Engineer: A phenylalanine ringed by arginines marks this site on the carboxymuconolactone decarboxylase-like domain-containing protein from Mycobacterium avium complex.

The target: MCCRMSSEHNQLSSNVLRRLSSEETEGTVNRVLSKLEESGRNLDITAVLANWGPGFRPFVMMSDALLFRGVLTPVDREVAVLLTAHLHQLAYEWKEHLVMAREAGVTDDQIAAIAENRWRTAPEAVFTASQRMVLEVIETLVADRRLTPELWGRTCDRLGPDAALELLMAYGWWGGFVRVVIESVLPLSDTPSSSTPG

The starting minibinder: PPPPLSAAERRRLWPELRRLEDELRARRAAERRARRAARGGGDDDDADDDEELDDMFFMQSITPGRFDGPESPSFLESFFLLKALLRA

Predicted complex (target, then binder):
Amino acid sequence: MCCRMSSEHNQLSSNVLRRLSSEETEGTVNRVLSKLEESGRNLDITAVLANWGPGFRPFVMMSDALLFRGVLTPVDREVAVLLTAHLHQLAYEWKEHLVMAREAGVTDDQIAAIAENRWRTAPEAVFTASQRMVLEVIETLVADRRLTPELWGRTCDRLGPDAALELLMAYGWWGGFVRVVIESVLPLSDTPSSSTPG
Amino acid sequence: PPPPLSAAERRRLWPELRRLEDELRARRAAERRARRAARGGGDDDDADDDEELDDMFFMQSITPGRFDGPESPSFLESFFLLKALLRA
Repeated sequence: MCCRMSSEHNQLSSNVLRRLSSEETEGTVNRVLSKLEESGRNLDITAVLANWGPGFRPFVMMSDALLFRGVLTPVDREVAVLLTAHLHQLAYEWKEHLVMAREAGVTDDQIAAIAENRWRTAPEAVFTASQRMVLEVIETLVADRRLTPELWGRTCDRLGPDAALELLMAYGWWGGFVRVVIESVLPLSDTPSSSTPG
Repeated sequence: PPPPLSAAERRRLWPELRRLEDELRARRAAERRARRAARGGGDDDDADDDEELDDMFFMQSITPGRFDGPESPSFLESFFLLKALLRA
């Protein structure tokens, strides 16, 4: 009986949740992760969340609702996510969403103003009224953790109540749920050459 | 290939694109329900879950503005593809 494999392998696996491939999964998780891999969308966060059996399919379905079926326009959603990522210093989220933002029609001038947190002083023509409403809401949620009734009313007036609610859900998703996983788990999971601090 | 639409042009066309997407989603959901009824399955049928996932990924493959994955169509290509699929 040999102890050749004793400590090195065990120590590595005991310190991290690994990014799973579909080969390492069964049942519903396997089917969902396999489809993500086949479509080329096996992101690091989904590979880590595949460790969460009961939540994995619901996570993917909520991501679909927010990214593909939402009433919040893609431009407004991506403006919200970019400012969220900037204010929370989420390099991973910023990088992933720059591609989506450009495809949605967020301009380079808008991206620069968000990245420098100067959207309030940017020339009036840089952002639409809808985008400015979104930016105000996100900045307020980051700073104050809630909206005043006055700001909520203005948000509903500008976006419509369904999109205004979805904006809150998007902040909770990218500014809360996804952020916590990115900041707490992903650096420990053998992430590829990192765009995170360090 | 034609030049990409400007940000302003994409914003103007977005409501119509989303309307077409919703219409296609509704049609595919109805087709899934019909297949489920033909199988005689109940509400907990795993085949229904698999078909829902397949439709989700199909819809994502033909819409612009999604995050990274297989090369997505341009905004205009999505627009015309949706129209073609709805006419079929």

Analyst: That is target F68, near R41 and R69. Every structure and binding effect here is computed, not measured.

Engineer: Binder R66, in helix 3, rests on target F68. Does R66->Y raise, lower, or preserve predicted binding?

Analyst: Preserves it. The tyrosine reaches target L67, F68 and M100, but the pose shifts and helix 1 loses contacts, perhaps cancelling the gain.

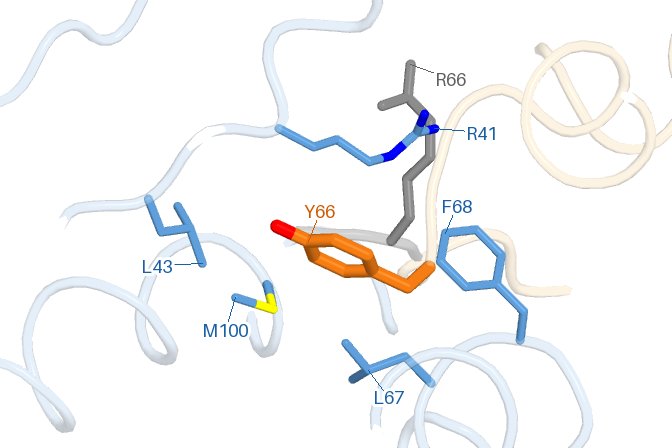
R66->Y near target L67, F68 and M100, with old side chains gray, new ones orange and target residues blue. Throughout, dashed lines are the polar contacts of just the one model drawn; the text goes by what most predictions agree on, which may be fewer bonds.

Engineer: Binder R25, in helix 1, hydrogen-bonds to target F68's backbone and lies against R69. Does R25->L make binding less effective?

Analyst: No; equally effective, as modelled. Leucine only grazes target R69, while binder R18 takes over the backbone bond in a shifted pose.

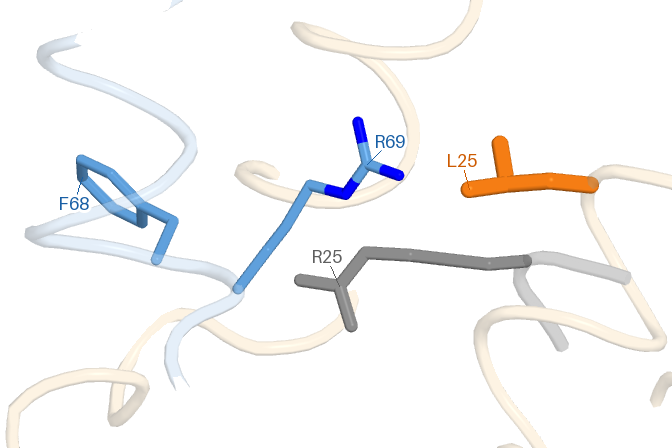
R25->L near target F68 and R69.

Engineer: Binder R10 bonds to target R102's backbone, W14 covers T73 and P74, and helix 2's M56 meets M61 and D64. Classify the effect of R10->Q, W14->L and M56->N.

Analyst: Predicted binding is greatly decreased. No reliable placement emerges, and no single substitution can be blamed.

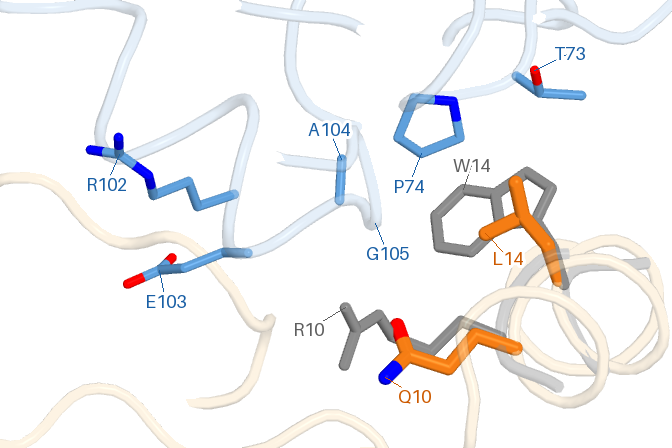
W14->L and R10->Q overlaid on the earlier pose, near target T73, P74 and R102.

Engineer: Binder Q60 hydrogen-bonds to target R41 and D64, and loop residue T63 brushes F68. Would you expect Q60->N with T63->M to destabilise the complex?

Analyst: No, predicted stability stays about the same. The shorter amide keeps target D64 and F68 without R41, and methionine adds little.

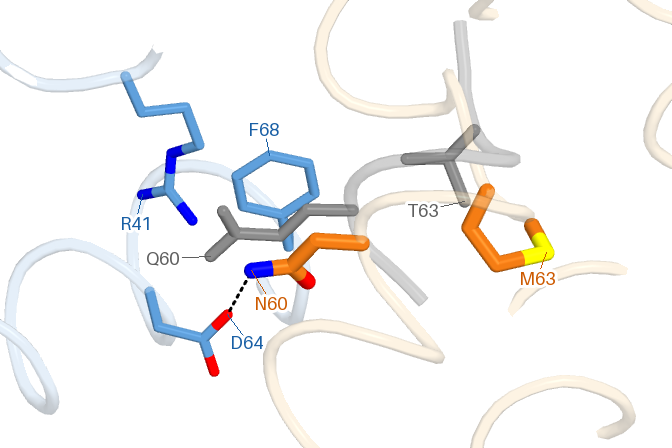
Q60->N and T63->M near target R41, D64 and F68.

Engineer: Consider R25->Q, again replacing the arginine beside target F68 and R69. Does binding rise, fall or hold?

Analyst: It is predicted to hold. Glutamine scarcely reaches target R69. Losing a hydrogen bond may be offset by relieving repulsion between arginines.

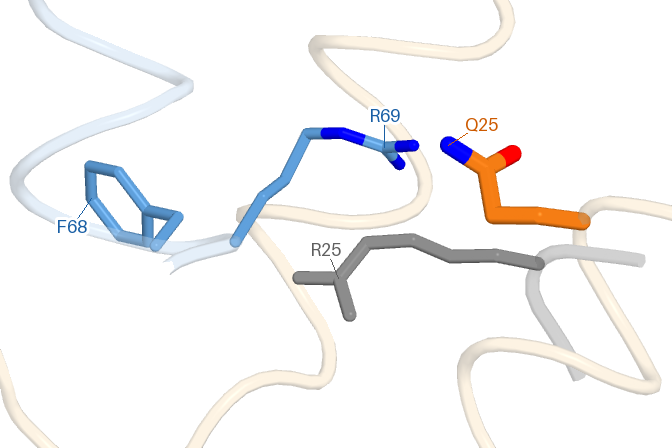
R25->Q near target F68 and R69.

Engineer: Binder R11 leans on target V75, and M56 on M61 and D64. Do R11->Q and M56->R render the binder less effective?

Analyst: Yes, far less in the prediction, with no dependable pose. Suspicion falls on binder position 56, though neither mutant there changes it alone.

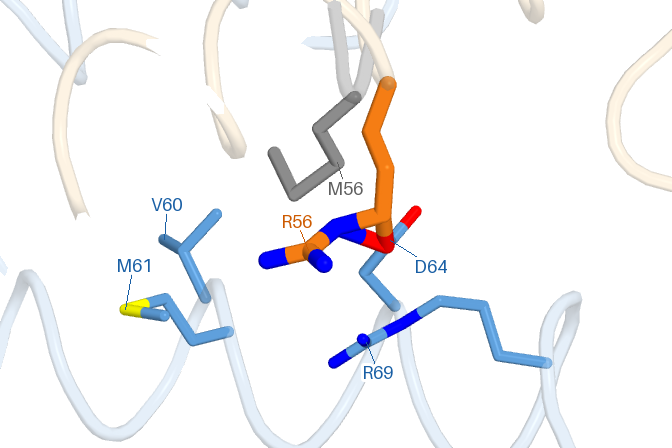
M56->R near target V60, M61 and D64.

Engineer: Classify M56->Y alone, at that same contact with target M61 and D64.

Analyst: Greatly decreased predicted binding, again without a credible pose. The spot probably needs methionine's slim, flexible, nonpolar chain, which tyrosine, arginine and asparagine cannot imitate.

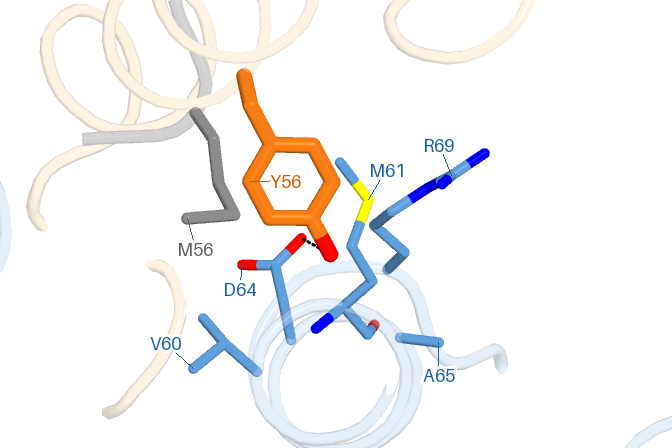
M56->Y near target V60, M61 and D64.

Engineer: Binder D68, in helix 3, skims target G40 and E96. Would D68->R destabilise the complex?

Analyst: No, it is predicted to be stabilised, and this mutant becomes the incumbent. The pose shifts and arginine merely brushes target P74, so its contacts explain little. Removing an acid near target E96 may help.

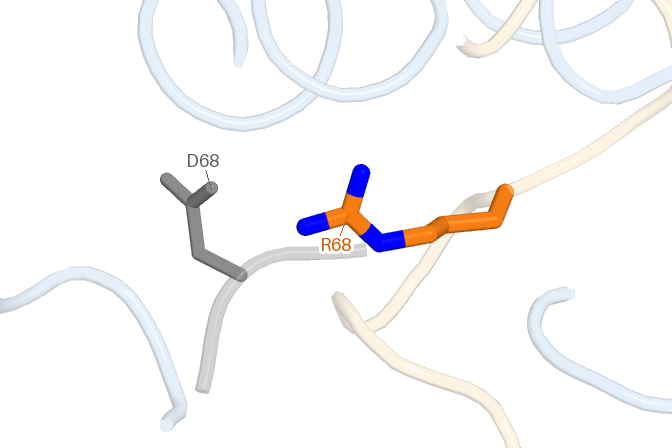
D68->R, with the old binder overlaid on the new pose and no target residue close enough to draw.

Engineer: In helix 1, binder W14 rests on target P74, while A7 and P15 make no lasting contact. Consider A7->D, W14->N and P15->R. What happens to binding?

Analyst: The prediction raises it, and all three carry forward. Binder D7 hydrogen-bonds to target T128, S130 and the backbone of A129 and S130; N14 bonds to the G70 and V71 backbone. Binder R15 stays free, and R68 now pairs with target E103. Short polar groups seem to suit these backbone sites, though the credit cannot be divided.

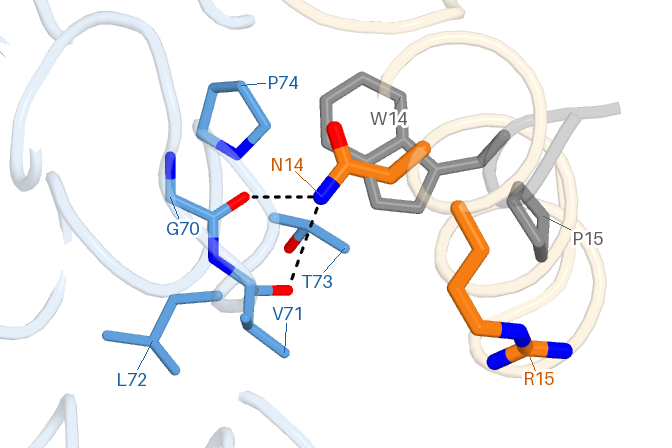
W14->N and P15->R near the target stretch from G70 to P74.

Engineer: Binder R25 lies against target R69, and D54 forms salt bridges with R31 and K35. Do R25->D and D54->Y make binding less effective?

Analyst: Yes, less effective, as computed. Binder D25 pairs with target R69, but Y54 only leans on K35. Giving up two salt bridges may outweigh gaining one.

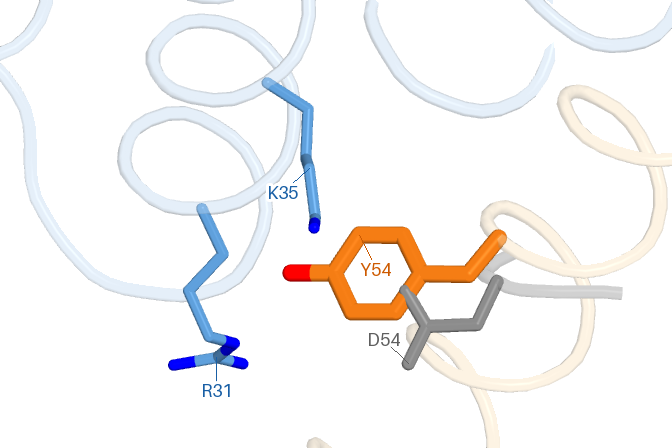
D54->Y near target R31 and K35.

Engineer: Binder E21 grazes target F68, and D49 lies against R57, bonding through the backbone. Classify E21->D with D49->E.

Analyst: Increased predicted binding, making this the incumbent. Both keep their contacts and charge. Elsewhere, binder D22 pairs with target R69 and binder R25 with target D64, so the altered lengths may help indirectly.

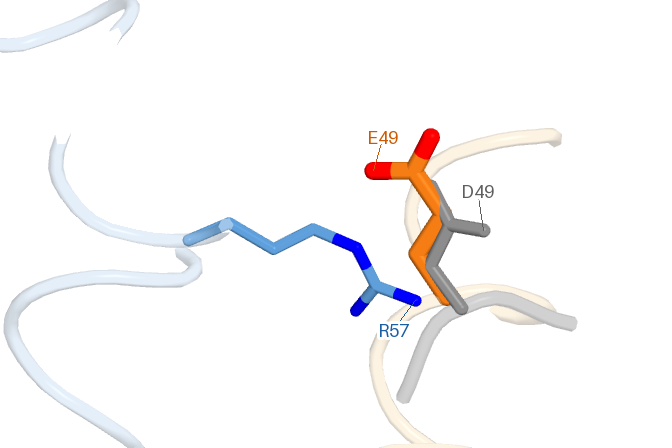
D49->E near target R57.

Engineer: Binder R25 now has that bridge, R11 brushes target T73 and S130, and loop residue G69 skims P74. Would R11->T, R25->E and G69->I destabilise the complex?

Analyst: Yes, severely, in the model. Binder E25 trades target D64 for R69, T11 makes no stable contact, and I69 grazes target A104 and G105. The pose shifts and binder D7 loses hydrogen bonds, a plausible cost of the combination.

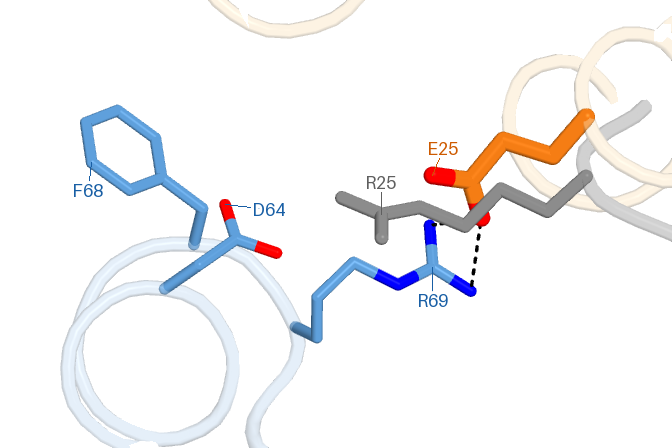
R25->E near target D64, F68 and R69.

Engineer: Binder R10 lies on target T73 and V75, F67 on L67, F68 and M100, and G69 near P74. Do R10->A, F67->N and G69->P raise, lower, or preserve binding?

Analyst: They preserve predicted binding, and the incumbent stays. Binder A10 hardly touches the target, but N67 bonds to target R77 and the L67 backbone, and P69 meets target A104, perhaps compensating.

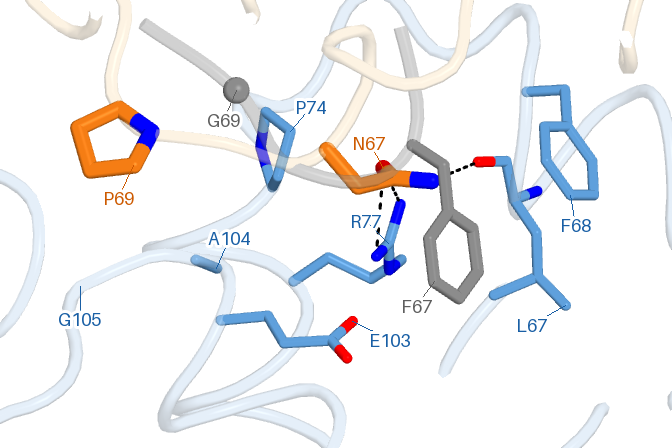
F67->N and G69->P near target L67, R77 and A104.

Engineer: Does F67->N alone, removing the ring from target L67, F68 and M100, make the binder less effective?

Analyst: Yes, predicted binding falls. Asparagine touches target M100 and makes a backbone bond with A104. Without the compensating bonds seen in the triple mutant, the lost hydrophobic contact probably tells.

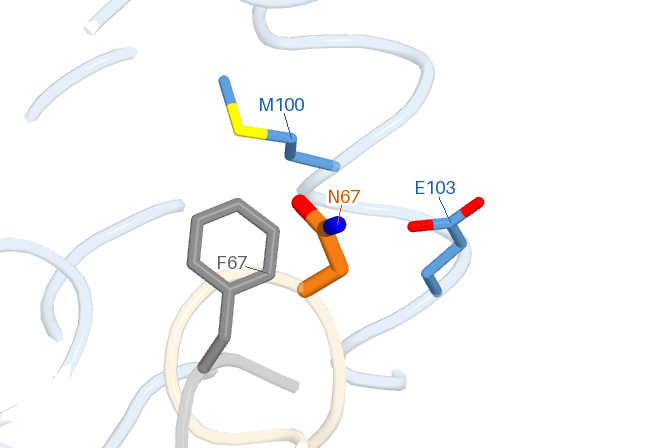
F67->N near target M100 and E103, with the old binder overlaid on the new pose.

Engineer: Binder D21 grazes target F68, D48 is free, and D50 bonds to T28 beside R31. Classify D21->Q, D48->I and D50->N.

Analyst: Decreased, by prediction. Binder Q21 bonds to target F68's backbone and N50 to R31, while I48 stays free. Shedding three negative charges may suit this arginine-rich surface poorly.

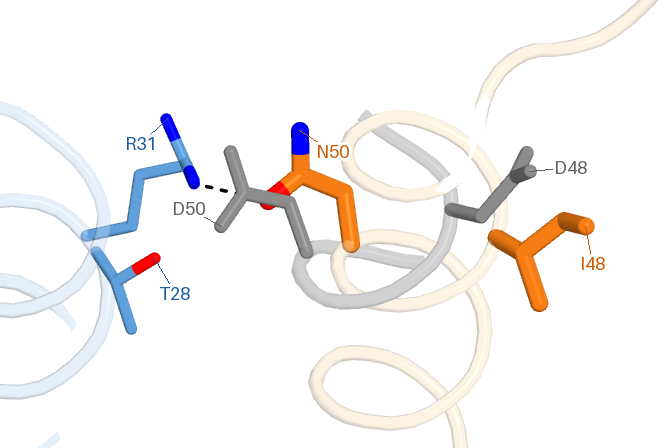
D50->N and D48->I near target T28 and R31.

Engineer: Would R10->A alone, shortening the side chain on target T73 and V75, destabilise the complex?

Analyst: Yes, it is predicted to. Alanine only brushes target T73, likely too short to replace arginine's long chain without other changes.

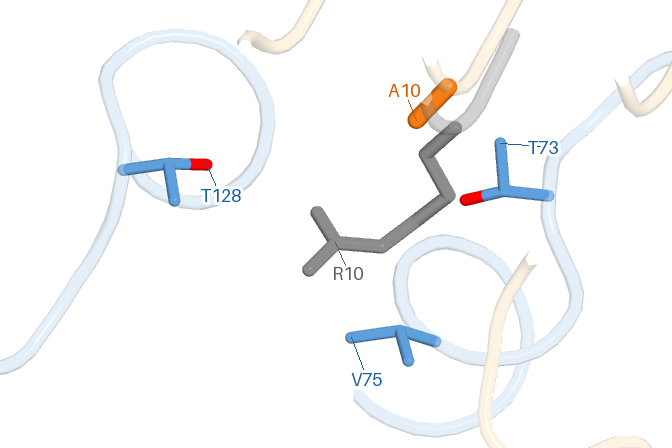
R10->A near target T73, V75 and T128.

Engineer: Consider G69->P alone, in the binder loop skimming target P74. Is binding raised, lowered or preserved?

Analyst: Lowered, as modelled. Proline meets target A104, but binder R10 loses T73 and V75, possibly because the loop stiffens. The contacts do not explain why three individually unfavorable substitutions are neutral together.

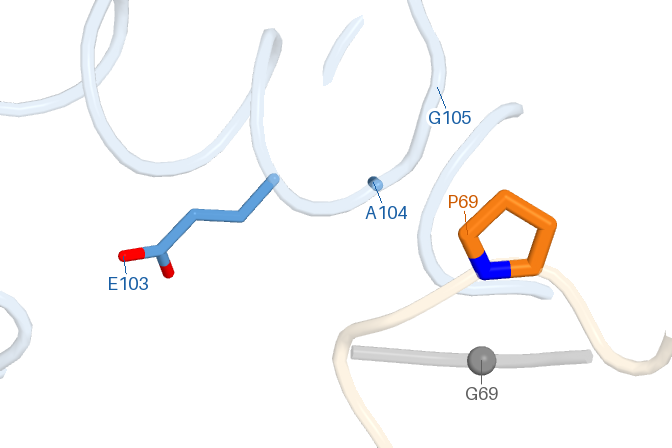
G69->P near target E103, A104 and G105.

Engineer: Which design is best overall?

Analyst: The one carrying A7->D, W14->N, P15->R, E21->D, D49->E and D68->R, predicted to bind far better than the start, with a confidently modelled interface.

Its sequence: PPPPLSDAERRRLNRELRRLDDELRARRAAERRARRAARGGGDDDDADEDEELDDMFFMQSITPGRFRGPESPSFLESFFLLKALLRA

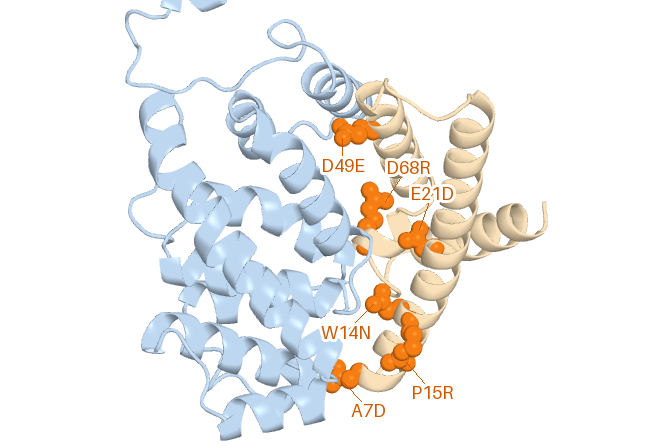
The final complex, target pale blue and binder pale orange, with changed side chains as orange spheres.

Engineer: What does this target want from a binder?

Analyst: The predictions favor a hydrophobic core: binder M56 on target V60 and D64, F57 on V32 and L36, and F67 on L67, F68 and M100, with an amide at binder position 60 bonding to target D64.

Around it, they favor complementary charges: binder D22, E52 and D54 against target R69, R57 and R31/K35 respectively, and binder R25 and R68 against target D64 and E103. Along helix 1, they favor short polar D7 and N14 for hydrogen bonds to the target's backbone, and long R10 across target T73 and V75.

Above all, they argue against replacing binder M56. They also discourage lone substitutions that remove F67's ring, shorten R10 or put proline at G69 and, less certainly, stripping acids from helix 2 or placing one at binder position 25.